Engineer: The target is phenol hydroxylase P2 protein from Candidatus Kryptonia, possibly just one domain of it. The site spans helices, strands and loops, mixing acidic and hydrophobic side chains. The binder is an antibody Fv.

Target: MVAVETKRERFVSVDLQKTEEGYNVLRAILKDNPDAKVDEFPGYYKVKHSNKLTIKRETVESFMGRPWDTQEFNLVIISYSGNFAEWDDEKIVIQWDTHM

Starting antibody: VH: EVQLVESGGGLVKPGGSLRLSCAASGFTFSSYNMHWVRQTPEKRLEWVATIFKNGSYKYFPDSVKGRFTISRDNAKNSLYLQMNSLRAEDTAVYYCARWRFLPKIPGARYYDVWGQGTTVTVSS VL: DIVMTQTPLSLSVTPGQPASISCKSSQRLVSFDGNSLLNWYLQKPGQSPQLLIYYASNRASGVPDRFSGSGSGTDFTLKISRVEAEDVGVYYCMQYLKLPYTFGGGTKVEIK

Structure prediction before any mutation:
Amino acid sequence: MVAVETKRERFVSVDLQKTEEGYNVLRAILKDNPDAKVDEFPGYYKVKHSNKLTIKRETVESFMGRPWDTQEFNLVIISYSGNFAEWDDEKIVIQWDTHM
Amino acid sequence: EVQLVESGGGLVKPGGSLRLSCAASGFTFSSYNMHWVRQTPEKRLEWVATIFKNGSYKYFPDSVKGRFTISRDNAKNSLYLQMNSLRAEDTAVYYCARWRFLPKIPGARYYDVWGQGTTVTVSS
Amino acid sequence: DIVMTQTPLSLSVTPGQPASISCKSSQRLVSFDGNSLLNWYLQKPGQSPQLLIYYASNRASGVPDRFSGSGSGTDFTLKISRVEAEDVGVYYCMQYLKLPYTFGGGTKVEIK
């Protein structure tokens, strides 16, 4: 029997530049992570989620209107909270380790 | 024993078409994204096309977009480049290359295996 | 497009002497961890290109320790501490931060 261990979760977050590219990445994150919350600051957007954030290449491309390599995420990210659990050619996943 | 072997190169007139093939062996072909990279007579290297392992995403630079298509047949361990409306500037040695990422190092990507190349000459 | 500029275009080196190749990008190639999205390839005479250095500074398997990559931001250097006859060929840097992926123009290394 596995004990319930989820009641005190840290949030994950990314801070995105307020550029056209950063805004399109933000829109993609909100589409693919419906429970995510956004705080807007003078110089950046902070996107938060209680569990994980998934950034999908396909969704970003739909907002960019052009090909977008997941490595281009490096151009818009200012800072983050969490671990990059995945970062391949198709998606980026930011999530805390489940190891206790 | 990992091997990539290109074929289908040759001499073609401007406006013509050519189909290149790349036969893969010694590895699980369907697990890798594959690229075409060409080398001009001036020895410049140019990325030409990318296809994802399941064939779902294909990418091209503007210089060949609309003229070249890339495809793969995972059952036959084969990669293809269809080149249409060929121009003199498409003259090059065409390489197929395996694109590798390292799960432990998310930022690391590179061509770890290249074929021997097949020569395409576009000339009147 | 990110332009990759290599200097010099060619080097003629006495065996046993050091060599240094510069690669400059038209924009920063920085990854999330502070490293750079840049590789080095070597094409020996009559051969296909082969990976030499990945992620700016990591030697590929089987590459001798006389090869080293360094640099960050927009300025990158490949060094060969003691050039040997087998090091002859054309060296290329490559960025993969942004499509289209682009290569430097190449640096030809010859033995004097």

Analyst: All structures and binding outcomes here are computed predictions, not measurements. Antibody residues carry HC or LC, for heavy or light chain, and are numbered sequentially along each; unprefixed residues are the target's.

Engineer: Should I expect HC Arg109Tyr/LC Phe32Met to leave binding intact, or change it?

Analyst: Change it, much for the worse, by prediction. In CDR-H3, HC Arg109 forms a salt bridge with Asp89 and hydrogen-bonds to the Trp87 backbone. In CDR-L1, LC Phe32 rests against Phe84 and Trp87. The variant cannot be placed reliably, and losing either the charge or the ring could be responsible.

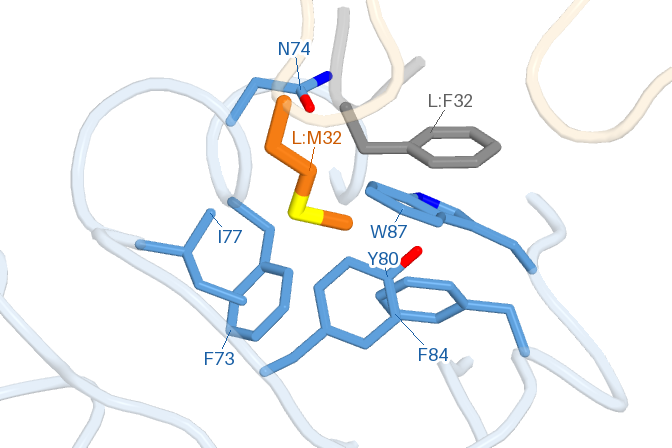
LC Phe32Met near target Phe84 and Trp87, with the old side chain gray, the new orange and target residues blue. In every panel, a dashed line is a polar contact in that particular model; some don't hold up in repeat predictions, and the text doesn't count them.

Engineer: After HC Phe101Leu/HC Arg109Ile, does the antibody bind more or less avidly?

Analyst: Far less avidly, the prediction suggests, with no dependable binding geometry. HC Phe101 has no stable contact to lose, so suspicion falls on isoleucine's inability to replace the salt bridge to Asp89.

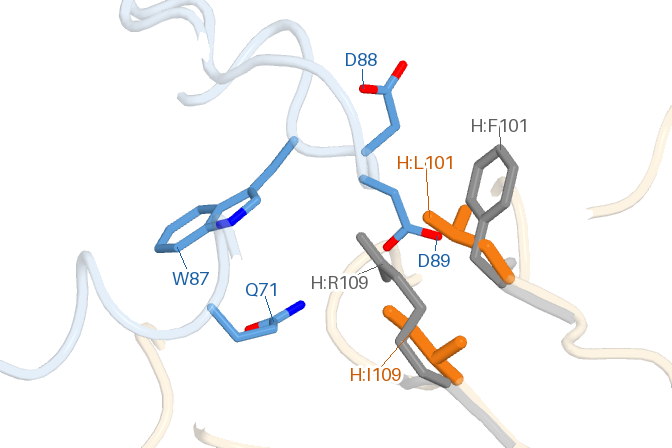
HC Phe101Leu/HC Arg109Ile overlaid on the earlier pose, with target Trp87, Asp88 and Asp89.

Engineer: Is HC Phe52Met/HC Tyr59Arg a help, a hindrance, or neither?

Analyst: A major predicted hindrance, leaving the placement uncertain. In CDR-H2, HC Phe52 lies against Arg57, Asp89 and Glu90, while HC Tyr59 hydrogen-bonds to Arg57 and Glu61. Both rings go, and the new arginine may repel Arg57.

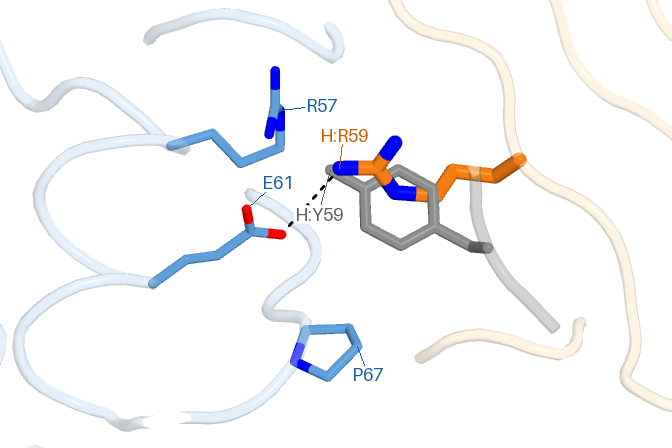
HC Tyr59Arg with target Arg57, Glu61 and Pro67.

Engineer: What would you expect LC Ser31Gly/LC Phe32Pro to do to binding?

Analyst: Probably weaken it greatly; no convincing complex is predicted. LC Ser31 only grazes Asn74, but LC Phe32 hydrogen-bonds to it through the backbone. Glycine beside proline could reshape that backbone, on top of the lost aromatic packing.

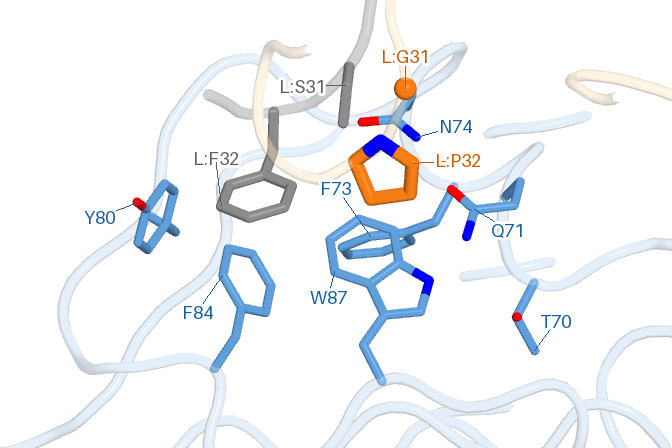
LC Ser31Gly/LC Phe32Pro overlaid on the earlier pose, with target Asn74, Phe84 and Trp87.

Engineer: Is binding diminished in the HC Arg109Tyr/LC Phe32Leu/LC Lys98Gln variant?

Analyst: Yes, severely, in the prediction. LC Lys98 ordinarily contacts Glu72, so two positive charges disappear from beside acidic residues. That may matter, but without a trustworthy structure no single mutation can be blamed.

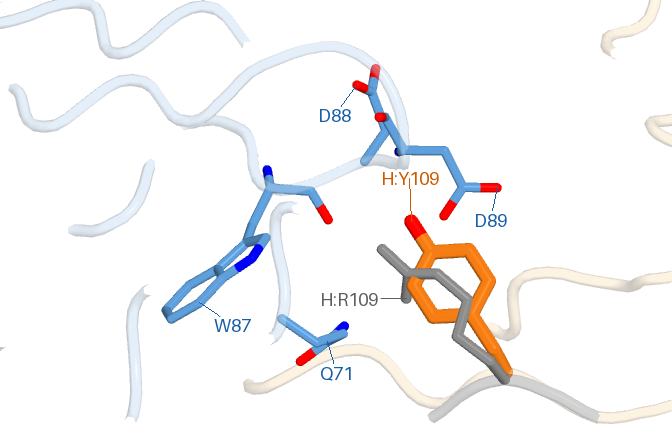
HC Arg109Tyr overlaid on the earlier pose, with target Trp87, Asp88 and Asp89.

Engineer: Should HC Asn33Lys/HC Tyr57Lys/HC Arg109Asn leave binding intact?

Analyst: No, predicted binding is far worse, with no settled orientation. HC Asn33 and HC Arg109 both engage Asp89, and HC Tyr57 hydrogen-bonds to Glu58. Adding lysines apparently cannot replace those specific interactions.

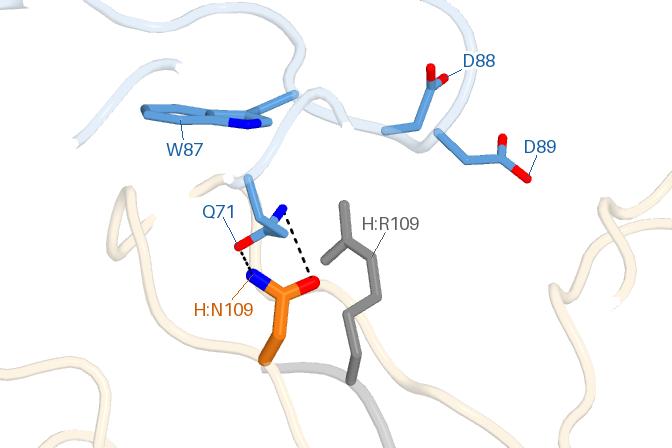
HC Arg109Asn with target Trp87, Asp88 and Asp89.

Engineer: After HC Phe101Leu/LC Leu97Ile, is binding more or less avid?

Analyst: More avid, as modelled, and this becomes the parent sequence. HC Leu101 reaches Asp88 and Asp89, where phenylalanine made no lasting contact. In CDR-L3, LC Ile97 keeps the Leu75 contact, adds Asn74 and forms a backbone-to-backbone hydrogen bond with Glu72. Either mutation could supply the gain.

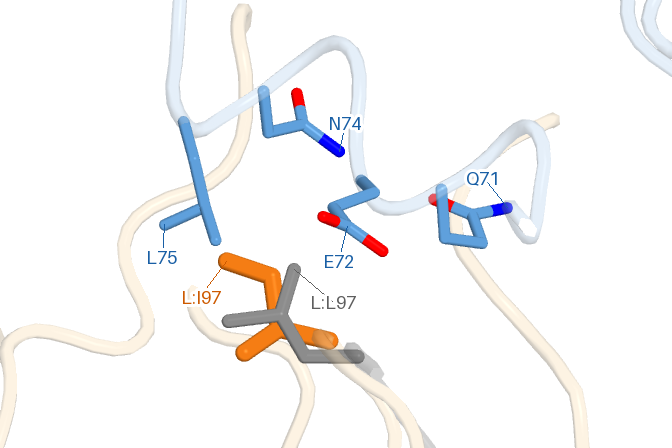
LC Leu97Ile with target Glu72, Asn74 and Leu75.

Engineer: What is your verdict on HC Pro106Asp/LC Ile97Met/LC Lys98Arg?

Analyst: A predicted hindrance. HC Asp106 loses proline's contacts with Gln71 and Trp87, and LC Met97 loses the backbone bond to Glu72. LC Arg98 gains salt bridges to Glu21 and Glu72 but approaches the like-charged Arg66. The gains apparently fall short of the losses.

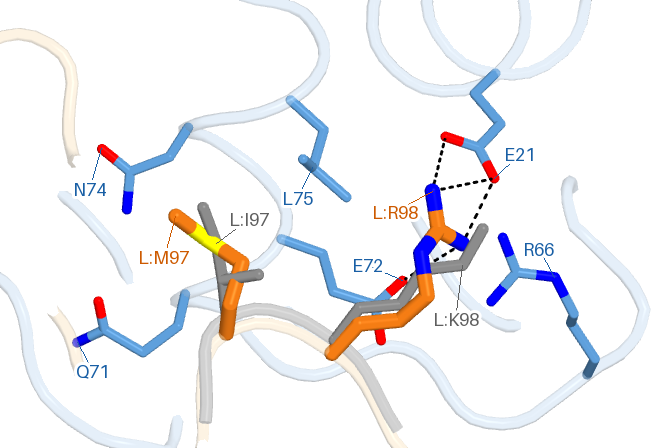
LC Ile97Met/LC Lys98Arg with target Glu21, Arg66, Glu72 and Leu75.

Engineer: What should HC Tyr57Phe/HC Tyr59Trp/LC Phe32Met do to binding strength?

Analyst: I expect it to weaken binding. Removing the tyrosine hydroxyls appears to cost hydrogen bonds to Glu58 and Arg57, although HC Trp59 still bonds to Glu61. LC Met32 picks up Ile77 but gives up Trp87.

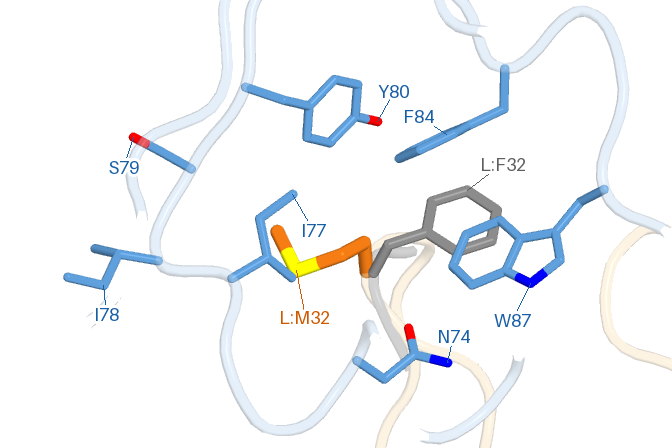
LC Phe32Met with target Ile77, Tyr80, Phe84 and Trp87.

Engineer: Is binding diminished with HC Gly107Met/LC Phe32Asn?

Analyst: Yes, predicted binding falls sharply, and the arrangement is unresolved. HC Gly107 only brushes Gln71, but methionine might crowd its loop. Polar asparagine probably suits the aromatic patch of Tyr80, Phe84 and Trp87 poorly.

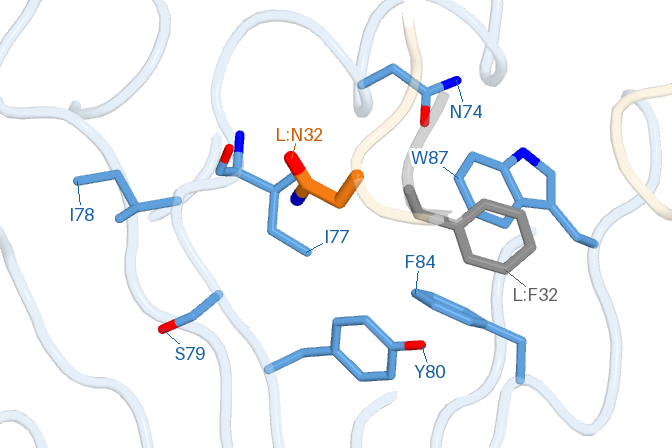
LC Phe32Asn overlaid on the earlier pose, with target Tyr80, Phe84 and Trp87.

Engineer: Should I expect HC Ile105Asn/LC Phe32Leu to change binding?

Analyst: Yes, for the better, by prediction, and both enter the parent sequence. HC Ile105 had no consistent contact, whereas asparagine hydrogen-bonds to the backbones of Phe84, Ala85 and Trp87; its amide can both donate and accept. LC Leu32 keeps the aromatic patch and adds Phe73 and Ile77. Together these seem to outweigh losses that include the bond from HC Pro106 to Gln71.

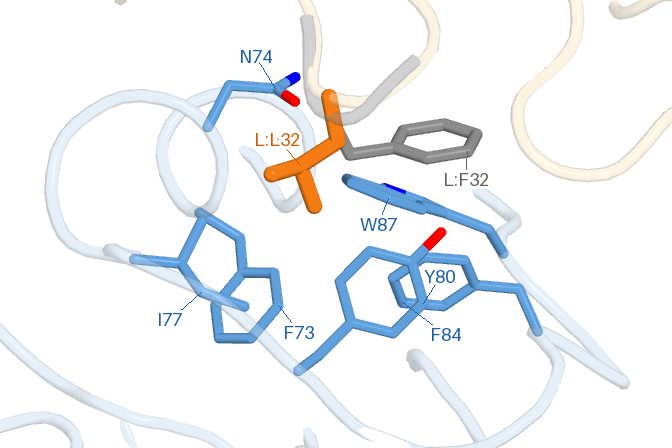
LC Phe32Leu with target Phe73, Ile77, Tyr80, Phe84 and Trp87.

Engineer: After HC Asn105Met/HC Arg109Val/LC Tyr101His, does it bind more or less avidly?

Analyst: Far less avidly, as computed, with no credible placement. Methionine and valine lack the polar groups that engage the target backbone and Asp89, and the hydrogen bond from LC Tyr101 to Asp69 is also at risk.

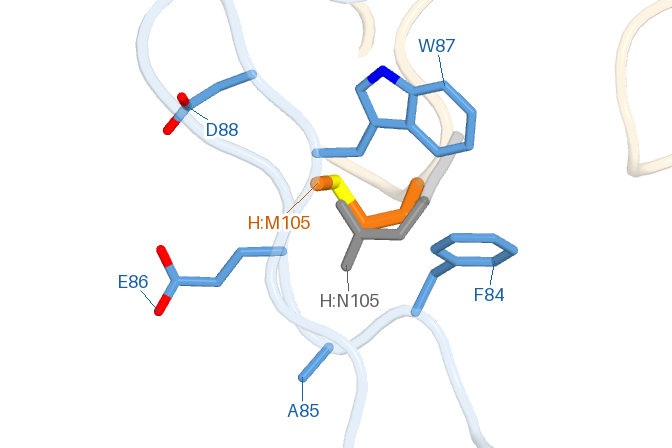
HC Asn105Met with target Phe84, Ala85 and Trp87.

Engineer: Does HC Asn105Asp/LC Ile97Leu help, hinder, or neither?

Analyst: It greatly hinders predicted binding. HC Asp105 loses asparagine's contacts, plausibly because its side chain cannot donate hydrogen bonds and is repelled by Glu86. Reverting to LC Leu97 also forfeits Glu72 and Asn74.

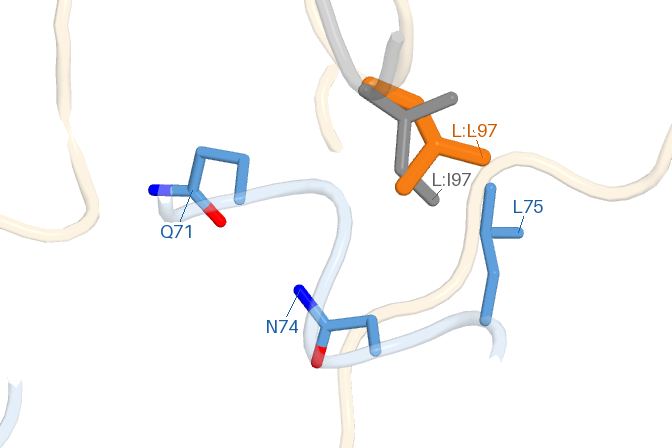
LC Ile97Leu with target Gln71, Asn74 and Leu75.

Engineer: What would you expect from HC Leu101Pro/HC Asn105Glu?

Analyst: Much weaker predicted binding. Neither new residue holds a contact, and HC Arg109 loses its bond to the Trp87 backbone. Proline may distort CDR-H3, while glutamate brings another acid toward an acidic surface.

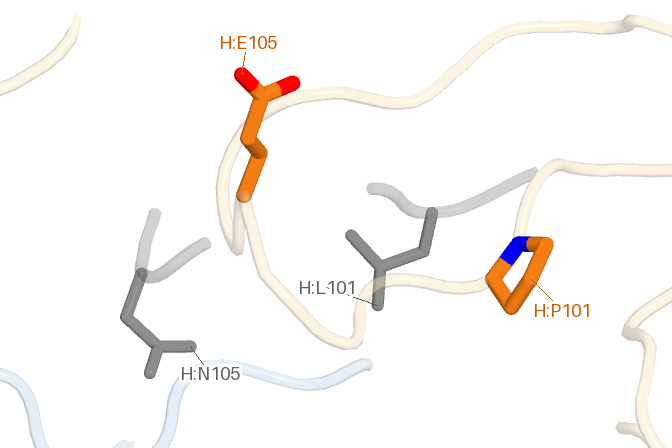
HC Leu101Pro/HC Asn105Glu, with the old binder overlaid on the new pose and no target residue near enough to draw.

Engineer: Is binding diminished in HC Tyr59His/LC Ser31Gln/LC Tyr96Phe?

Analyst: Yes, in the prediction. HC His59 retains Pro67 but loses the hydrogen bonds to Arg57 and Glu61, perhaps through shorter reach. LC Gln31 settles against Asn74 and the LC Phe96 backbone bonds to Gln71, apparently without compensating.

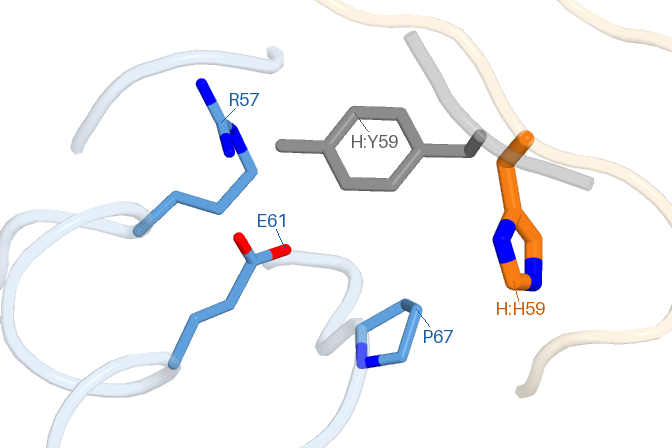
HC Tyr59His with target Arg57, Glu61 and Pro67.

Engineer: Should HC Phe52Asp/LC Val30Tyr leave binding intact, or change it?

Analyst: Change it, for the worse, as modelled. HC Asp52 gives up the ring's packing and sits near the like-charged Glu90, and HC Asn105 loses its bond to Ala85. LC Tyr30, like valine, only skims Asn74. The two mutations' effects are not separated.

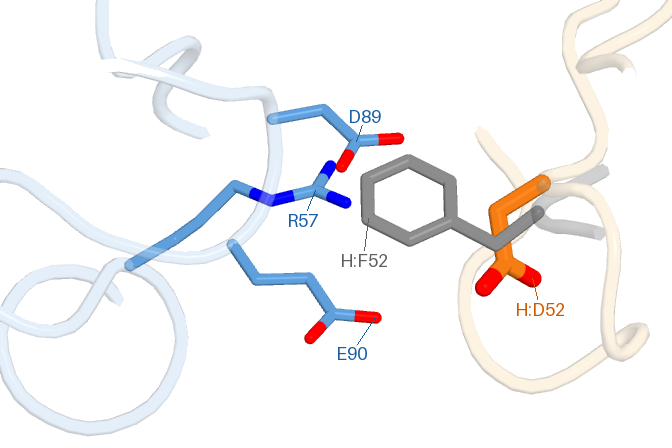
HC Phe52Asp with target Arg57, Asp89 and Glu90.

Engineer: After HC Asn105Met/LC Tyr96Trp/LC Ile97Val, is binding more or less avid?

Analyst: Much less avid, by prediction. HC Met105 touches Ala85 and Glu86 but makes none of asparagine's hydrogen bonds. LC Val97 keeps only Leu75, while LC Trp96 preserves the Gln71 contact. Lost bonds to the target backbone are a likely cause.

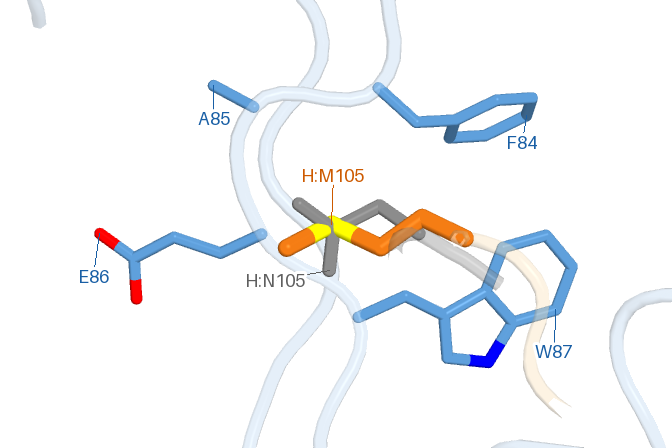
HC Asn105Met with target Phe84, Ala85, Glu86 and Trp87.

Engineer: Is HC Phe52Asp/HC Trp99Tyr/LC Val30Ser a help, a hindrance, or neither?

Analyst: A predicted help, and all three are kept. Their own contacts do not explain it: HC Asp52 again sits near Glu90, HC Tyr99 has no stable contact, and LC Ser30 hardly meets Asn74. The benefit may be indirect, since LC Arg28 now bonds to the Asn74 backbone and lies against Leu75. HC Asp52 is thus tolerable in this company, though not shown to help.

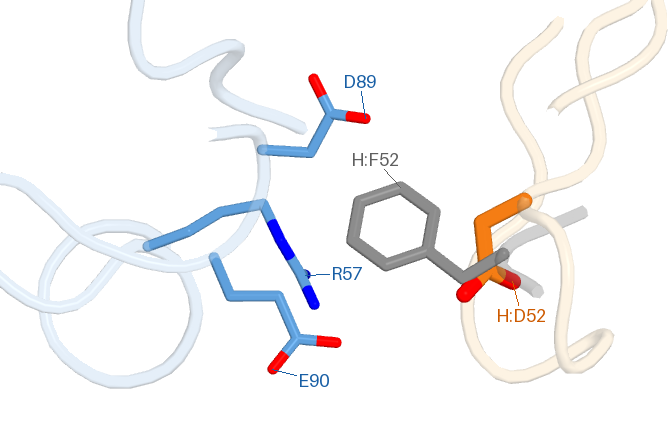
HC Phe52Asp with target Arg57, Asp89 and Glu90.

Engineer: Which design is best overall?

Analyst: That variant, with a confidently modelled interface and far better predicted binding than the start. It carries HC Phe52Asp/HC Trp99Tyr/HC Phe101Leu/HC Ile105Asn and LC Val30Ser/LC Phe32Leu/LC Leu97Ile.

Final antibody: VH: EVQLVESGGGLVKPGGSLRLSCAASGFTFSSYNMHWVRQTPEKRLEWVATIDKNGSYKYFPDSVKGRFTISRDNAKNSLYLQMNSLRAEDTAVYYCARYRLLPKNPGARYYDVWGQGTTVTVSS VL: DIVMTQTPLSLSVTPGQPASISCKSSQRLSSLDGNSLLNWYLQKPGQSPQLLIYYASNRASGVPDRFSGSGSGTDFTLKISRVEAEDVGVYYCMQYIKLPYTFGGGTKVEIK

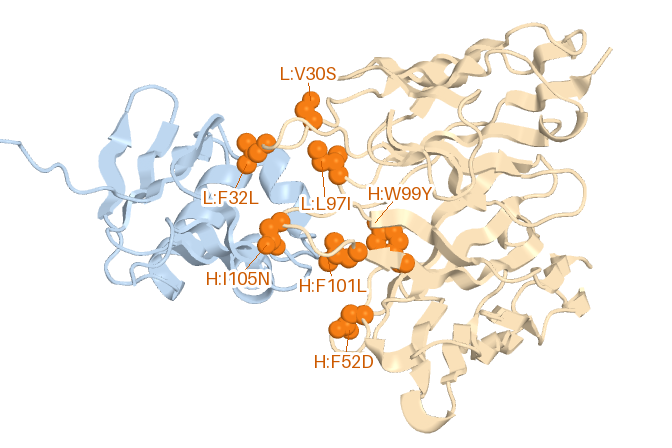
The final complex, with the target pale blue, the binder pale orange and side chains that differ from the start as orange spheres.

Engineer: What does this target want from a binder?

Analyst: The predictions favor a neutral amide, HC Asn105, bonding to the backbone at Ala85 and Trp87, and a positive charge, HC Arg109, paired with Asp89. They favor branched hydrophobic side chains in the light chain: LC Leu32 among Phe73, Ile77, Tyr80, Phe84 and Trp87, and LC Ile97 against Leu75 with its backbone bonded to Glu72. HC Tyr59 offers a ring for Pro67 and a hydroxyl for Glu61.

The mutations come in groups, so these individual preferences are inferences. Still, the predictions argue against replacing HC Arg109 or HC Tyr59, putting an acid or methionine in place of HC Asn105, or swapping LC Leu32 for proline, asparagine or methionine.